# Computational notebook: a minibinder for an NADPH-dependent FMN reductase-like protein

The target was the NADPH-dependent FMN reductase-like domain-containing protein from *Herpetosiphon*.

Target sequence: MVDVVTLAGSPAPRSTTAVLLEHSKAVLERHSLVVKSMSVRDIPPEELIGQAQFSPAVRHYTQLIRQAGALIVATPIYKDTYAELLRAWLNLLPAGVLRNTLVLPIITGSSARTEAQIYADLAARFRQLGAKHIIPSLFAAEQQIQLTATKSQPRIHRHLEERLGLALDTIAQQLGVLPLAAVA

Starting minibinder, 65 residues: SRRFRRLLRRLKRRLRRAKSEGRKQLVKELIVAAGFRYDGDPDLPFEMSGIDDFVETILRRYDDD

Computed backbone of the complex, before any changes:
Amino acid sequence: MVDVVTLAGSPAPRSTTAVLLEHSKAVLERHSLVVKSMSVRDIPPEELIGQAQFSPAVRHYTQLIRQAGALIVATPIYKDTYAELLRAWLNLLPAGVLRNTLVLPIITGSSARTEAQIYADLAARFRQLGAKHIIPSLFAAEQQIQLTATKSQPRIHRHLEERLGLALDTIAQQLGVLPLAAVA
Amino acid sequence: SRRFRRLLRRLKRRLRRAKSEGRKQLVKELIVAAGFRYDGDPDLPFEMSGIDDFVETILRRYDDD
């Protein structure tokens, strides 16, 4: 029922991660994939503080992830690592939840300087959750993303959009859908 | 709201007691998320340039005990 789940790792609702994931959802839906969006903000802060692994919210999101063939996780860089709220959110998931799930990490920030370290840390966490197939992360420069679109300026710079499109085509292909370019 | 003020008091205590950079950052991110979830006030600053600035704004706004 659900083909892809996206997870926004930013504490703020208007963020570069949200822009990228909204775009990714639209692209994947053009491939007729069912996409469900999640955010670290969807779990009440009281439950994250208390590590409420058995809450109805945690059970719901765990079930969505188990149904999906792919998970796209987007995070900003804070203090040379991925968002701590995302780390806390991932700690609520049961062991093995990603054993049948293709994972694409998206990392956004002002510089790619620390991307390799952040990818390694995220990949290690995803492997602890059972992931066997993790796509090399996409780095998205904040300078290439606008939080609001205008008539003359799309939210995502063309060069970044093309790179993201290639990663999304990989996901669609792994889920058994032909890339749009191949159909032409 | 009374629920939000109680949550902020807990988060302020945790921020004061945090011993590592990672734990401090987690509490700051929780304050931001809580502000957007429970306050919803359009007068709050909404800029991506400074999580610390947004945290300070929220904490100062509700600082009257």
């Amino acid at each position: 029922m659900v083909d892809v789940v996206t997870l926004a790792g930013s504490p703020a609702p208007r963020s570069t991660t949200a822009v990228l994931l909204e775009h990714s959802k639209a692209v994947l839906e053009r491939h007729s994939l069912v996409v469900k969006s999640m955010s670290v903000r969807d779990i009440p802060p009281e439950e994250l503080i208390g590590q409420a692994q058995f809450s109805p919210a945690v059970r719901h999101y765990t079930q969505l992830i188990r149904q999906a063939g792919a998970l796209i996780v987007a995070t900003p860089i804070y203090k040379d690592t991925y968002a701590e709220l995302l780390r806390a959110w991932l700690n609520l998931l049961p062991a093995g939840v990603l054993r049948n799930t293709l994972v694409l990490p998206i990392i956004t920030g002002s510089s790619a300087r620390t991307e390799a370290q952040i990818y390694a840390d995220l990949a290690a966490r995803f492997r602890q959750l059972g992931a066997k197939h993790i796509i090399p992360s996409l780095f998205a420069a904040e300078q290439q993303i606008q939080l609001t679109a205008t008539k003359s300026q799309p939210r995502i710079h063309r060069h970044l959009e093309e790179r993201l499109g290639l990663a999304l085509d990989t996901i669609a292909q792994q889920l058994g859908v032909l890339p749009l370019a191949a159909v032409a | 709201s009374r629920r939000f003020r109680r949550l902020l008091r807990r988060l302020k205590r945790r921020l004061r007691r945090a011993k590592s950079e990672g734990r401090k950052q987690l509490v700051k991110e929780l304050i931001v998320a809580a502000g957007f979830r429970y306050d919803g006030d359009p007068d709050l600053p909404f800029e991506m340039s400074g999580i610390d600035d947004f945290v300070e704004t929220i904490l100062r706004r509700y600082d009257d005990d």

Everything below was computed: no version of this binder was made or tested, and the structures and binding outcomes alike are predictions.

## Ser49 to Arg

Ser49 to Arg: a better binder, by prediction, than the starting design. Position 49 lies in the loop between the binder's second and third helices. Neither the small, polar serine nor the long, positively charged arginine held a steady contact with the target. The one nearby gain was indirect: the binder's Glu47, two residues earlier in the loop, now packed against the target's Leu147. That alone hardly accounts for the improvement, so its cause stayed open. Arg49 was carried forward in the new current lead.

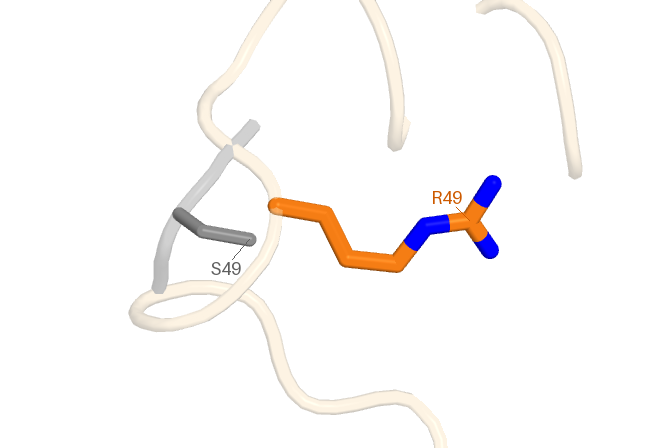
Close-up of Ser49 to Arg, with the old side chain in gray and the new one in orange; target residues would be blue, but none is close enough to be drawn. These views use one predicted model apiece and draw its polar contacts as dashes; some don't hold up in repeat predictions, and the text doesn't count them.

## Glu47 to Asp

As a result of Glu47 to Asp, affinity toward the target was predicted to be lost, and by a large margin relative to the current lead. This loop glutamate had been resting against the target's Leu147. Aspartate carries the same negative charge but is shorter, and it made no steady contact with the target. The shorter reach may be why the packing disappeared, although one lost contact seems a small explanation for so large a drop. Glu47 stayed in the lead.

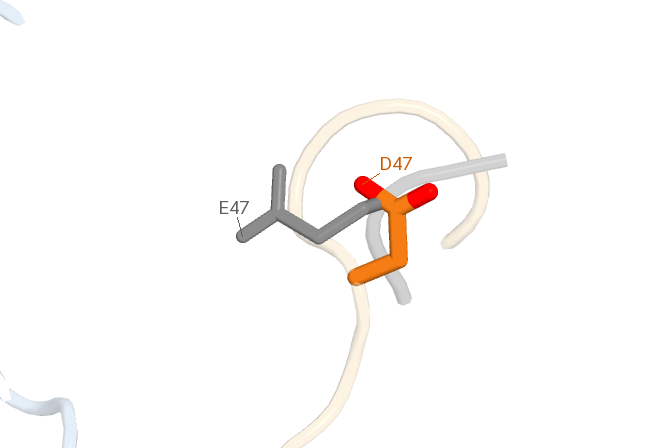
Close-up of Glu47 to Asp, with the old binder laid onto the new pose; no target residue is close enough to be drawn.

## Asp39 to Asn

With Asp39 to Asn, the binder was expected to bind about as tightly as the current lead. Position 39 sits in the loop just after helix 2. The change removed a negative charge while hardly altering the size of the side chain, and neither residue had a steady target contact. Elsewhere, the binder's Ala33 came to pack on the target's Pro11, and its Ile51 on Tyr78. With no direct partner at position 39, the charge was probably of little consequence there. Asp39 was kept.

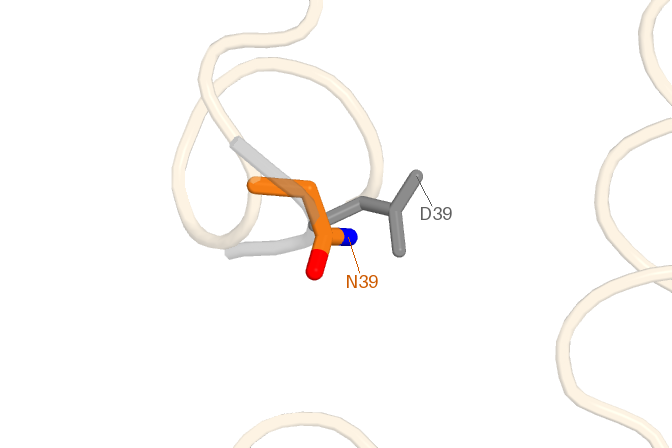
Close-up of Asp39 to Asn, with no target residue close enough to be drawn.

## Leu26 to Phe, Ala33 to Asp and Gly35 to Tyr

The interface with the target after Leu26 to Phe, Ala33 to Asp and Gly35 to Tyr was, by prediction, plausibly more stable than the current lead's. All three positions lie on helix 2. Phe26 kept leucine's packing on the target's Glu84 and Leu85 and added Ala88. Ala33 had only grazed the target; Asp33 formed a salt bridge with the target's Arg41 and packed on Arg41 and Pro45, while its backbone hydrogen-bonded to Pro11 and Arg41. Tyr35, like the glycine before it, had no steady target contact.

Away from the changes, the binder's Glu21 gained a salt bridge with the target's Lys79 and Gln25 packed on Tyr78, while Ala34 lost its contact with Pro45. Asp33's negative charge opposite a positive arginine is a likely contributor, but this mutant could not divide the credit. All three changes joined the lead.

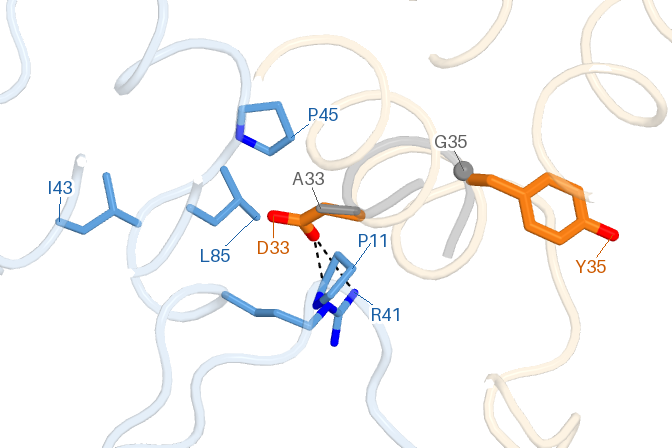
Close-up of Ala33 to Asp and Gly35 to Tyr, with the target's Pro11, Arg41, Ile43, Pro45 and Leu85.

## Glu29 to Met, Phe36 to Glu and Glu47 to Val

Curator note: with Glu29 to Met, Phe36 to Glu and Glu47 to Val in place, the binder was predicted to bind the target much worse than the current lead. In the lead, Glu29 on helix 2 packed on the target's Pro11, Ala83, Glu84 and Leu85, and its side chain hydrogen-bonded to the backbone of Glu84 and Leu85. Phe36 covered Ala12 and Pro13. Glu47 touched Leu147, though it also sat near the like-charged Glu142.

The mutant's placement was too uncertain for its new contacts to be read. Methionine cannot replace glutamate's charged hydrogen bonding, which may have hurt, but the three effects remained tangled. None of the changes was kept.

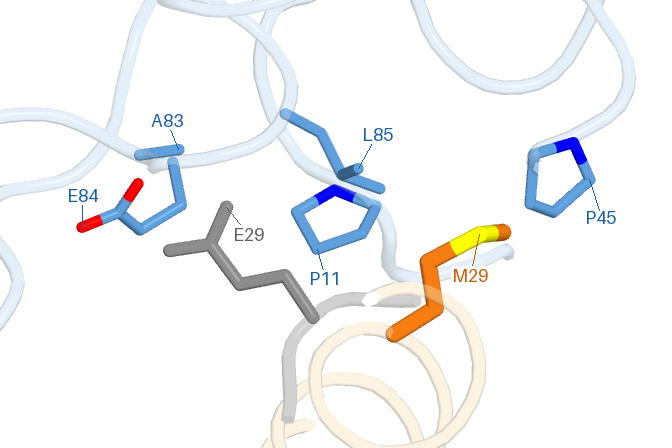
Close-up of Glu29 to Met, with the target's Pro11, Pro45, Ala83, Glu84 and Leu85.

## Arg10 to Asn, Leu30 to Ile and Leu44 to Lys

Arg10 to Asn, Leu30 to Ile and Leu44 to Lys together rendered the binder neither more nor less potent at binding the target, as far as the prediction could tell. On helix 1, Asn10 lost arginine's packing on the target's Ile49. On helix 2, Ile30 kept leucine's contacts with Pro45, Leu48 and Leu85 and added Ile49. In the loop, position 44 brushed the target's Arg14 before and after.

The binder's Leu7 also left Pro45, its Arg14 lost a hydrogen bond to the backbone of Ile49, and its Ala34 gained Pro45. Isoleucine is as nonpolar as leucine and similar in size, which probably explains why position 30 held its packing. The current lead stood unchanged.

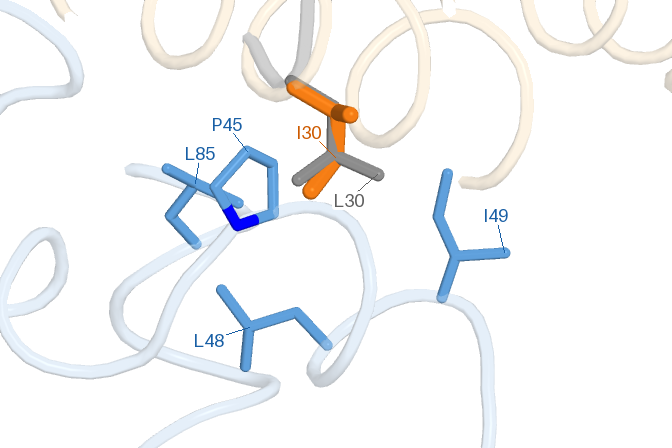
Close-up of Leu30 to Ile, with the target's Pro45, Leu48, Ile49 and Leu85.

## Asp33 to Ile

Asp33 to Ile: a worse binder than the current lead, by prediction. This single change tested the helix 2 aspartate on its own. Isoleucine packed on more of the target, touching Pro11, Val40, Arg41, Pro45 and Leu85. What went missing was the salt bridge with Arg41, along with the binder's backbone hydrogen bonds to Pro11 and Arg41. The likely reading is that added nonpolar contact did not repay the loss of a negative charge beside a positive one. Asp33 remained in the lead.

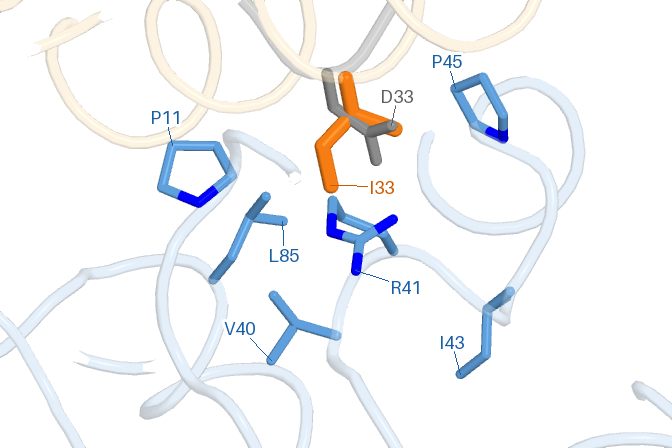
Close-up of Asp33 to Ile, with the target's Pro11, Val40, Arg41, Ile43, Pro45 and Leu85.

## Leu11 to Met

As a result of Leu11 to Met, predicted affinity toward the target was neither gained nor lost to any clear degree. Leu11, on helix 1, packed on the target's Ile49, while Met11 only skimmed it. Other binder residues shifted in partial compensation: Phe26 reached Leu48, Leu30 reached Ile49 and Ala34 reached Pro45, while the salt bridge between Glu21 and the target's Lys79 was lost. Both side chains are nonpolar and of similar bulk, so a mild effect is unsurprising. The current lead kept Leu11.

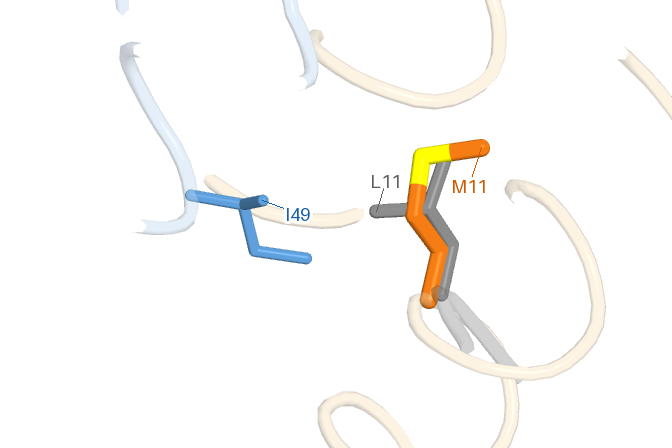
Close-up of Leu11 to Met, with the target's Ile49.

## Arg14 to Met, Gln25 to Ile and Val32 to Ile

With Arg14 to Met, Gln25 to Ile and Val32 to Ile, the binder was expected to bind far less tightly than the current lead. On helix 1, the binder's Arg14 had packed on the target's Ile49 and hydrogen-bonded through its side chain to that residue's backbone. On helix 2, Gln25 packed on Tyr78 and Glu84, and Val32 on Pro11.

No trustworthy placement emerged for the mutant, so the replacement contacts are unknown. Methionine and isoleucine lack the polar groups of arginine and glutamine, a plausible cost, but the data could not say which change mattered most. The lead was retained.

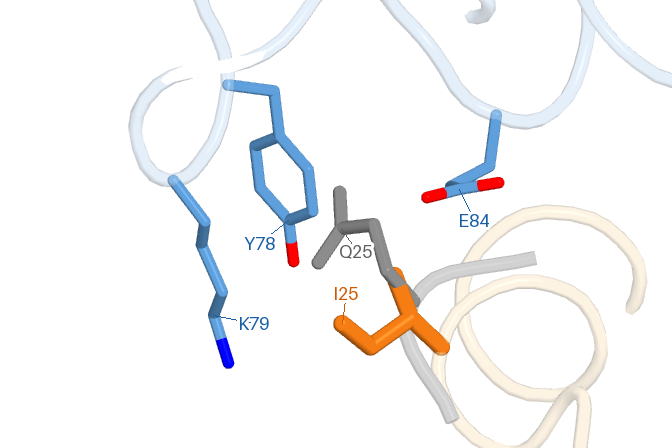
Close-up of Gln25 to Ile, with the target's Tyr78, Lys79 and Glu84.

## Phe46 to Tyr

The interface with the target after Phe46 to Tyr was, by prediction, plausibly less stable than the current lead's. Phe46, in the loop before helix 3, packed on the target's Pro11 and Ala12, and its backbone hydrogen-bonded to the backbone of the target's Arg14. Tyr46 held none of these contacts steadily. The binder's Arg14 and Glu21 also lost their bonds to Ile49 and Lys79, and Met48 left Pro76; a new salt bridge from Asp52 to Lys79 was the only gain. Tyrosine's extra hydroxyl makes the ring more polar, which may suit this nonpolar patch less well. Phe46 was kept.

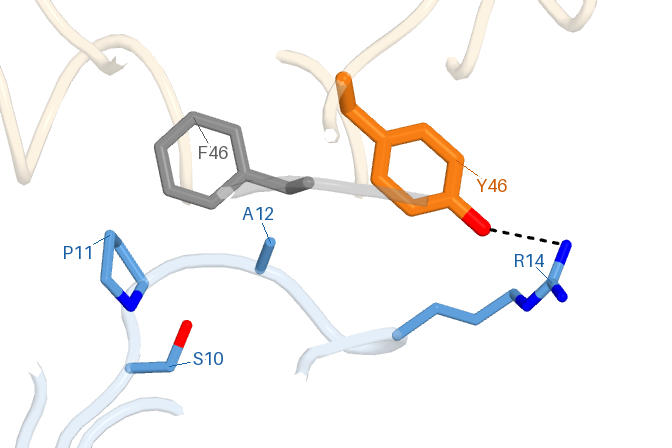
Close-up of Phe46 to Tyr, with the target's Ser10, Pro11, Ala12 and Arg14.

## Phe26 to Val

Curator note: with Phe26 to Val in place, the binder was predicted to bind the target much worse than the current lead. Phe26, on helix 2, had packed on the target's Glu84, Leu85 and Ala88; Val26 retained only Glu84. Nearby support thinned too, as the binder's Arg10 left Ile49, Glu21 lost its salt bridge with Lys79 and Gln25 left Tyr78. Valine is nonpolar but much smaller than phenylalanine, and probably could not fill the same space. The lead held on to Phe26.

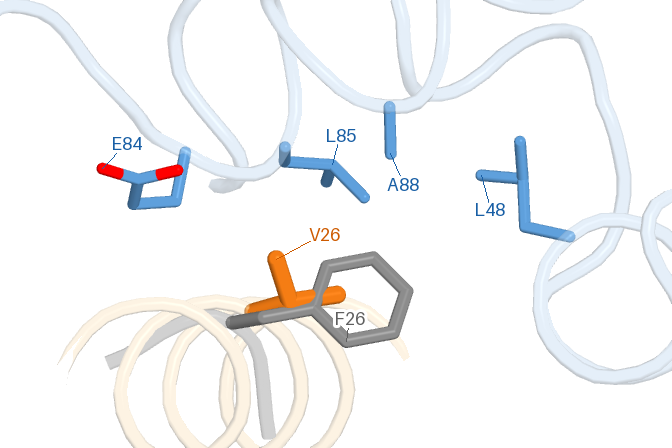
Close-up of Phe26 to Val, with the target's Leu48, Glu84, Leu85 and Ala88.

## Pro42 to Ala

Pro42 to Ala rendered the binder neither more nor less potent at binding the target, with any predicted difference too small to call. This loop residue only grazed the target's Pro13 and Arg14, and alanine did the same. A side chain with so little contact probably had little to lose by becoming smaller. The current lead went on with Pro42.

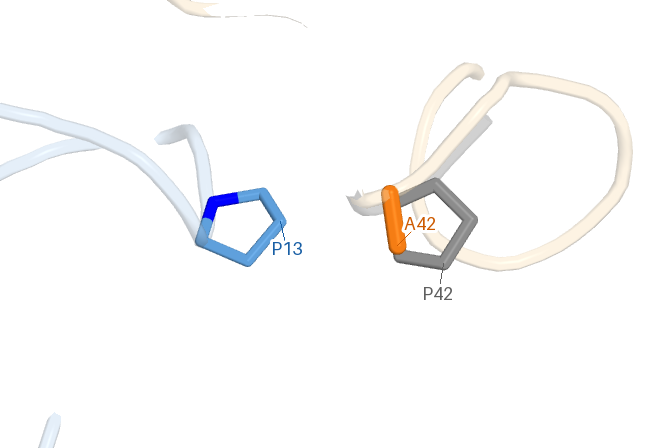
Close-up of Pro42 to Ala, with the target's Pro13.

## Arg10 to Met, Asp33 to Ile and Met48 to Val

Arg10 to Met, Asp33 to Ile and Met48 to Val: a worse binder than the current lead, by prediction. Met10 still packed on the target's Ile49. Ile33 again traded the Arg41 salt bridge and backbone hydrogen bonds for broader packing. In the loop, Met48 had covered Pro11, Pro76 and Tyr78, whereas the smaller Val48 held no steady contact.

The binder's Arg14 and Glu21 lost their bonds to Ile49 and Lys79, against a new salt bridge from Asp52 to Lys79 and small packing gains. Asp33 to Ile had already been unfavorable alone, so it probably contributed here; the share of the other two was unresolved. The lead did not change.

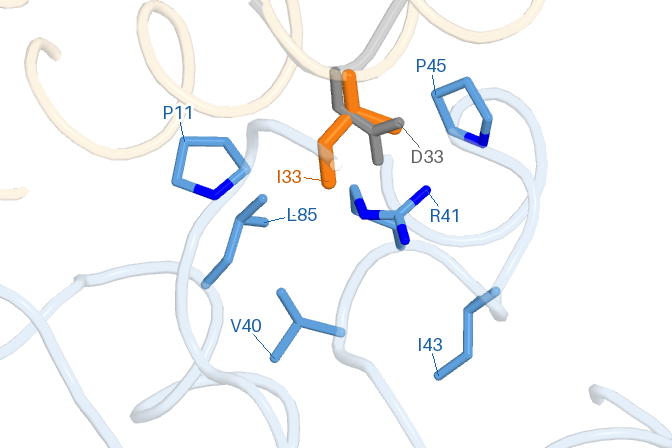
Close-up of Asp33 to Ile, with the target's Pro11, Val40, Arg41, Ile43, Pro45 and Leu85.

## Gln25 to His, Arg37 to Tyr and Pro42 to Tyr

As a result of Gln25 to His, Arg37 to Tyr and Pro42 to Tyr, affinity toward the target was predicted to be largely lost relative to the current lead. His25 gave up glutamine's packing on the target's Tyr78 and Glu84. Tyr37, near the end of helix 2, did well on paper: it kept the hydrogen bond to the backbone of Arg41 and the packing on Pro44 and Pro45, and added contact with Arg41. Tyr42 made no steady contact.

The binder's Arg10 left Ile49, Glu21 lost Lys79 and Glu29 left Pro11. The missing contacts at position 25 may be part of the reason, but the changes were not separated. All three were dropped.

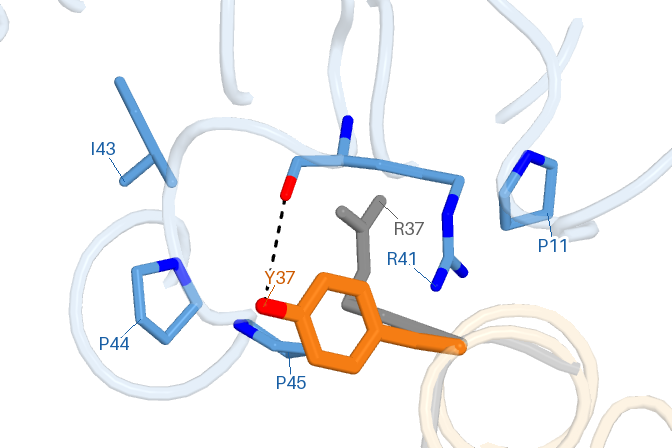
Close-up of Arg37 to Tyr, with the old binder laid onto the new pose and the target's Pro11, Arg41, Ile43, Pro44 and Pro45.

## Arg3 to Gly, Glu29 to Asp and Tyr38 to Val

With Arg3 to Gly, Glu29 to Asp and Tyr38 to Val, the binder was expected to bind far less tightly than the current lead. Arg3, near the start of helix 1, only grazed the target's Glu46. Tyr38, at the end of helix 2, packed on that same glutamate and hydrogen-bonded to it. Glu29 had its packing and its hydrogen bonds to the backbone of Glu84 and Leu85.

The new pose was too unsure to interpret. Valine cannot form tyrosine's side-chain hydrogen bond, one plausible loss among three that could not be told apart. The lead stayed in place.

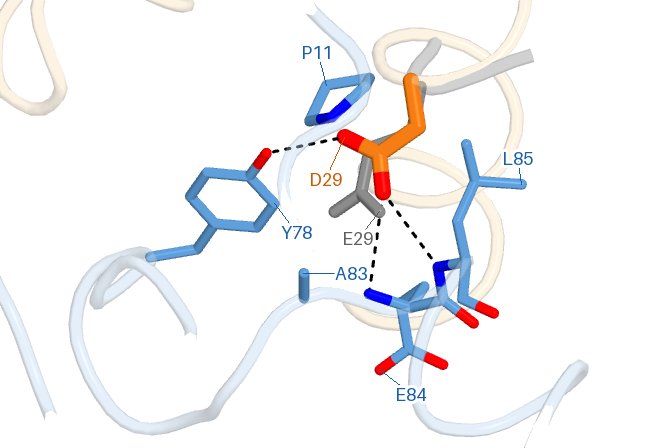
Close-up of Glu29 to Asp, with the target's Pro11, Tyr78, Ala83, Glu84 and Leu85.

## Gln25 to Val, Asp43 to Gln and Pro45 to Lys

The interface with the target after Gln25 to Val, Asp43 to Gln and Pro45 to Lys was, by prediction, plausibly far less stable than the current lead's. Gln25 had packed on the target's Tyr78 and Glu84. In the loop, Asp43 hydrogen-bonded through its backbone to the target's Arg14, and the binder's Pro45 packed on Arg14 and Leu147.

Here too the mutant could not be placed reliably. Lysine would bring a positive charge toward the target's positive Arg14, a possible source of repulsion, though blame could not be assigned to one change. The lead was left as it was.

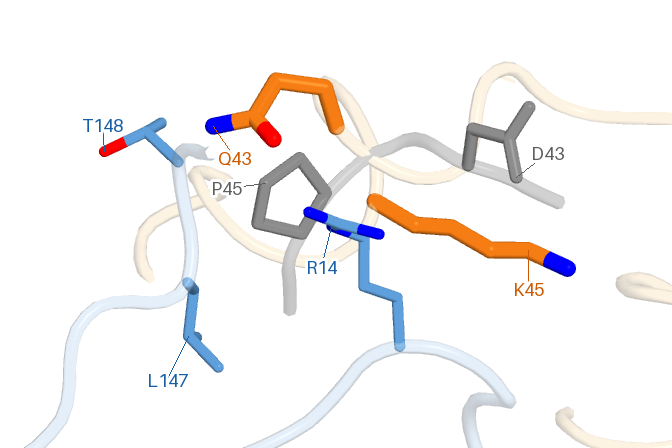
Close-up of Pro45 to Lys and Asp43 to Gln, with the mutant laid onto the earlier design's pose and the target's Arg14, Leu147 and Thr148.

## Glu29 to Gly, Asp33 to His and Pro45 to Ala

Curator note: with Glu29 to Gly, Asp33 to His and Pro45 to Ala in place, the binder was predicted to bind the target worse than the current lead. Gly29 only grazed Pro11 and Leu85, and glutamate's hydrogen bonds were gone. His33 packed on Arg41, Pro45 and Leu85 and hydrogen-bonded to the backbone of Ile43, but lost the salt bridge with Arg41. Ala45 barely met the target's Arg14 and Leu147.

The binder's Arg14 and Glu21 again lost their bonds to Ile49 and Lys79. Glycine has no side chain with which to replace glutamate's contacts, a likely part of the cost, though not an isolated one. The lead was unaltered.

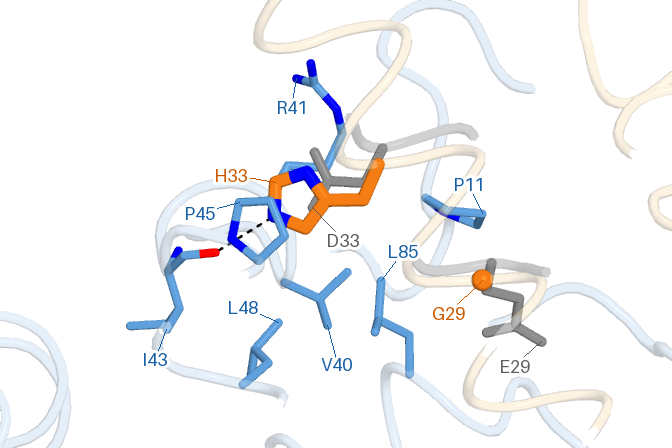
Close-up of Asp33 to His and Glu29 to Gly, with the target's Pro11, Val40, Arg41, Ile43, Pro45, Leu48 and Leu85.

## Arg3 to Tyr, Val32 to His and Pro42 to Lys

Arg3 to Tyr, Val32 to His and Pro42 to Lys together rendered the binder far less potent at binding the target than the current lead, by prediction. Yet Tyr3 gained a hydrogen bond to the target's Glu46, and His32 kept valine's packing on Pro11 and added Ala12. Lys42 still grazed Arg14 but no longer Pro13.

The losses lay elsewhere: the binder's Glu21 released Lys79, Gln25 left Tyr78 and Phe36 left Ala12, while Asp52 gained Lys79. These contacts do not convincingly explain so large a drop. The changes were not kept.

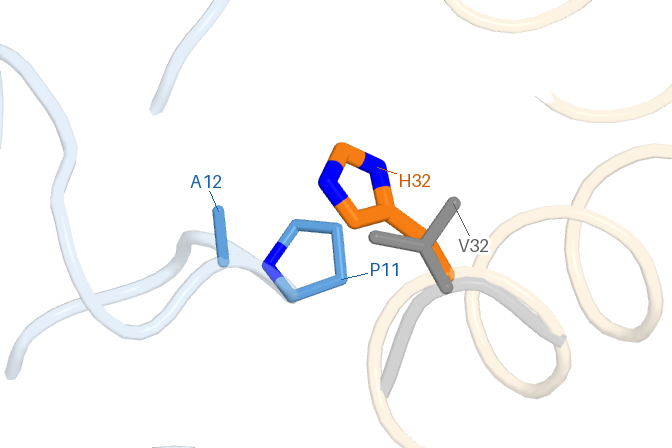
Close-up of Val32 to His, with the target's Pro11 and Ala12.

## The best design

The overall best was the lead carrying Phe26, Asp33, Tyr35 and Arg49, predicted to bind far better than the starting design.

Final sequence: SRRFRRLLRRLKRRLRRAKSEGRKQFVKELIVDAYFRYDGDPDLPFEMRGIDDFVETILRRYDDD

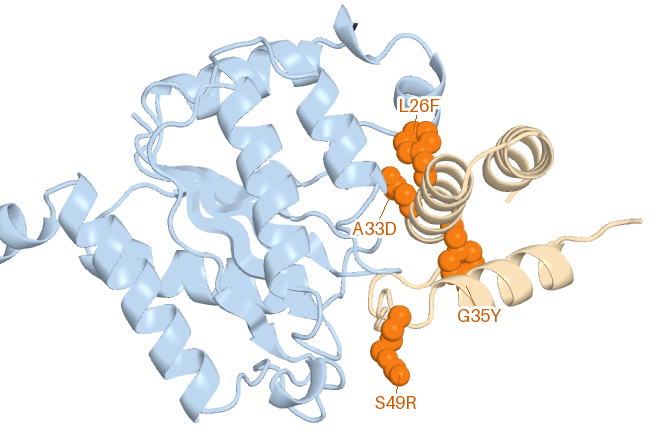
The whole final complex, with the target in pale blue, the binder in pale orange and the side chains that differ from the start as orange spheres.

## What this target wants from a binder

The predictions favor a binder whose second helix does most of the work. Position 26 wants a large aromatic side chain against the target's Glu84, Leu85 and Ala88; phenylalanine clearly beat valine there. Position 33 wants a negative charge beside the target's Arg41. Isoleucine was worse alone, and histidine was present in a worse group.

Glu29 and Gln25 look worth preserving. Every mutant that replaced either was worse, usually by a lot, but always alongside other changes, so their individual weight is uncertain. The same caution covers the binder's Arg14, Phe36 and Tyr38.

In the loop before helix 3, the predictions favor phenylalanine over tyrosine at position 46, against the target's Pro11 and Ala12, and glutamate over the shorter aspartate at 47. Arginine at 49 helped without a visible contact. The binder's Pro45 and Met48 may add useful nonpolar packing, though neither was tested alone.

Positions 11, 39 and 42 appear more forgiving: methionine, asparagine and alanine, respectively, made little difference. Position 30 accepted isoleucine within a neutral group. What to avoid, on this evidence, is shrinking Phe26, trading Asp33's charge for nonpolar bulk, or adding a hydroxyl at Phe46. Extra contacts alone are a poor guide, since some mutants gained them and were still predicted to bind worse.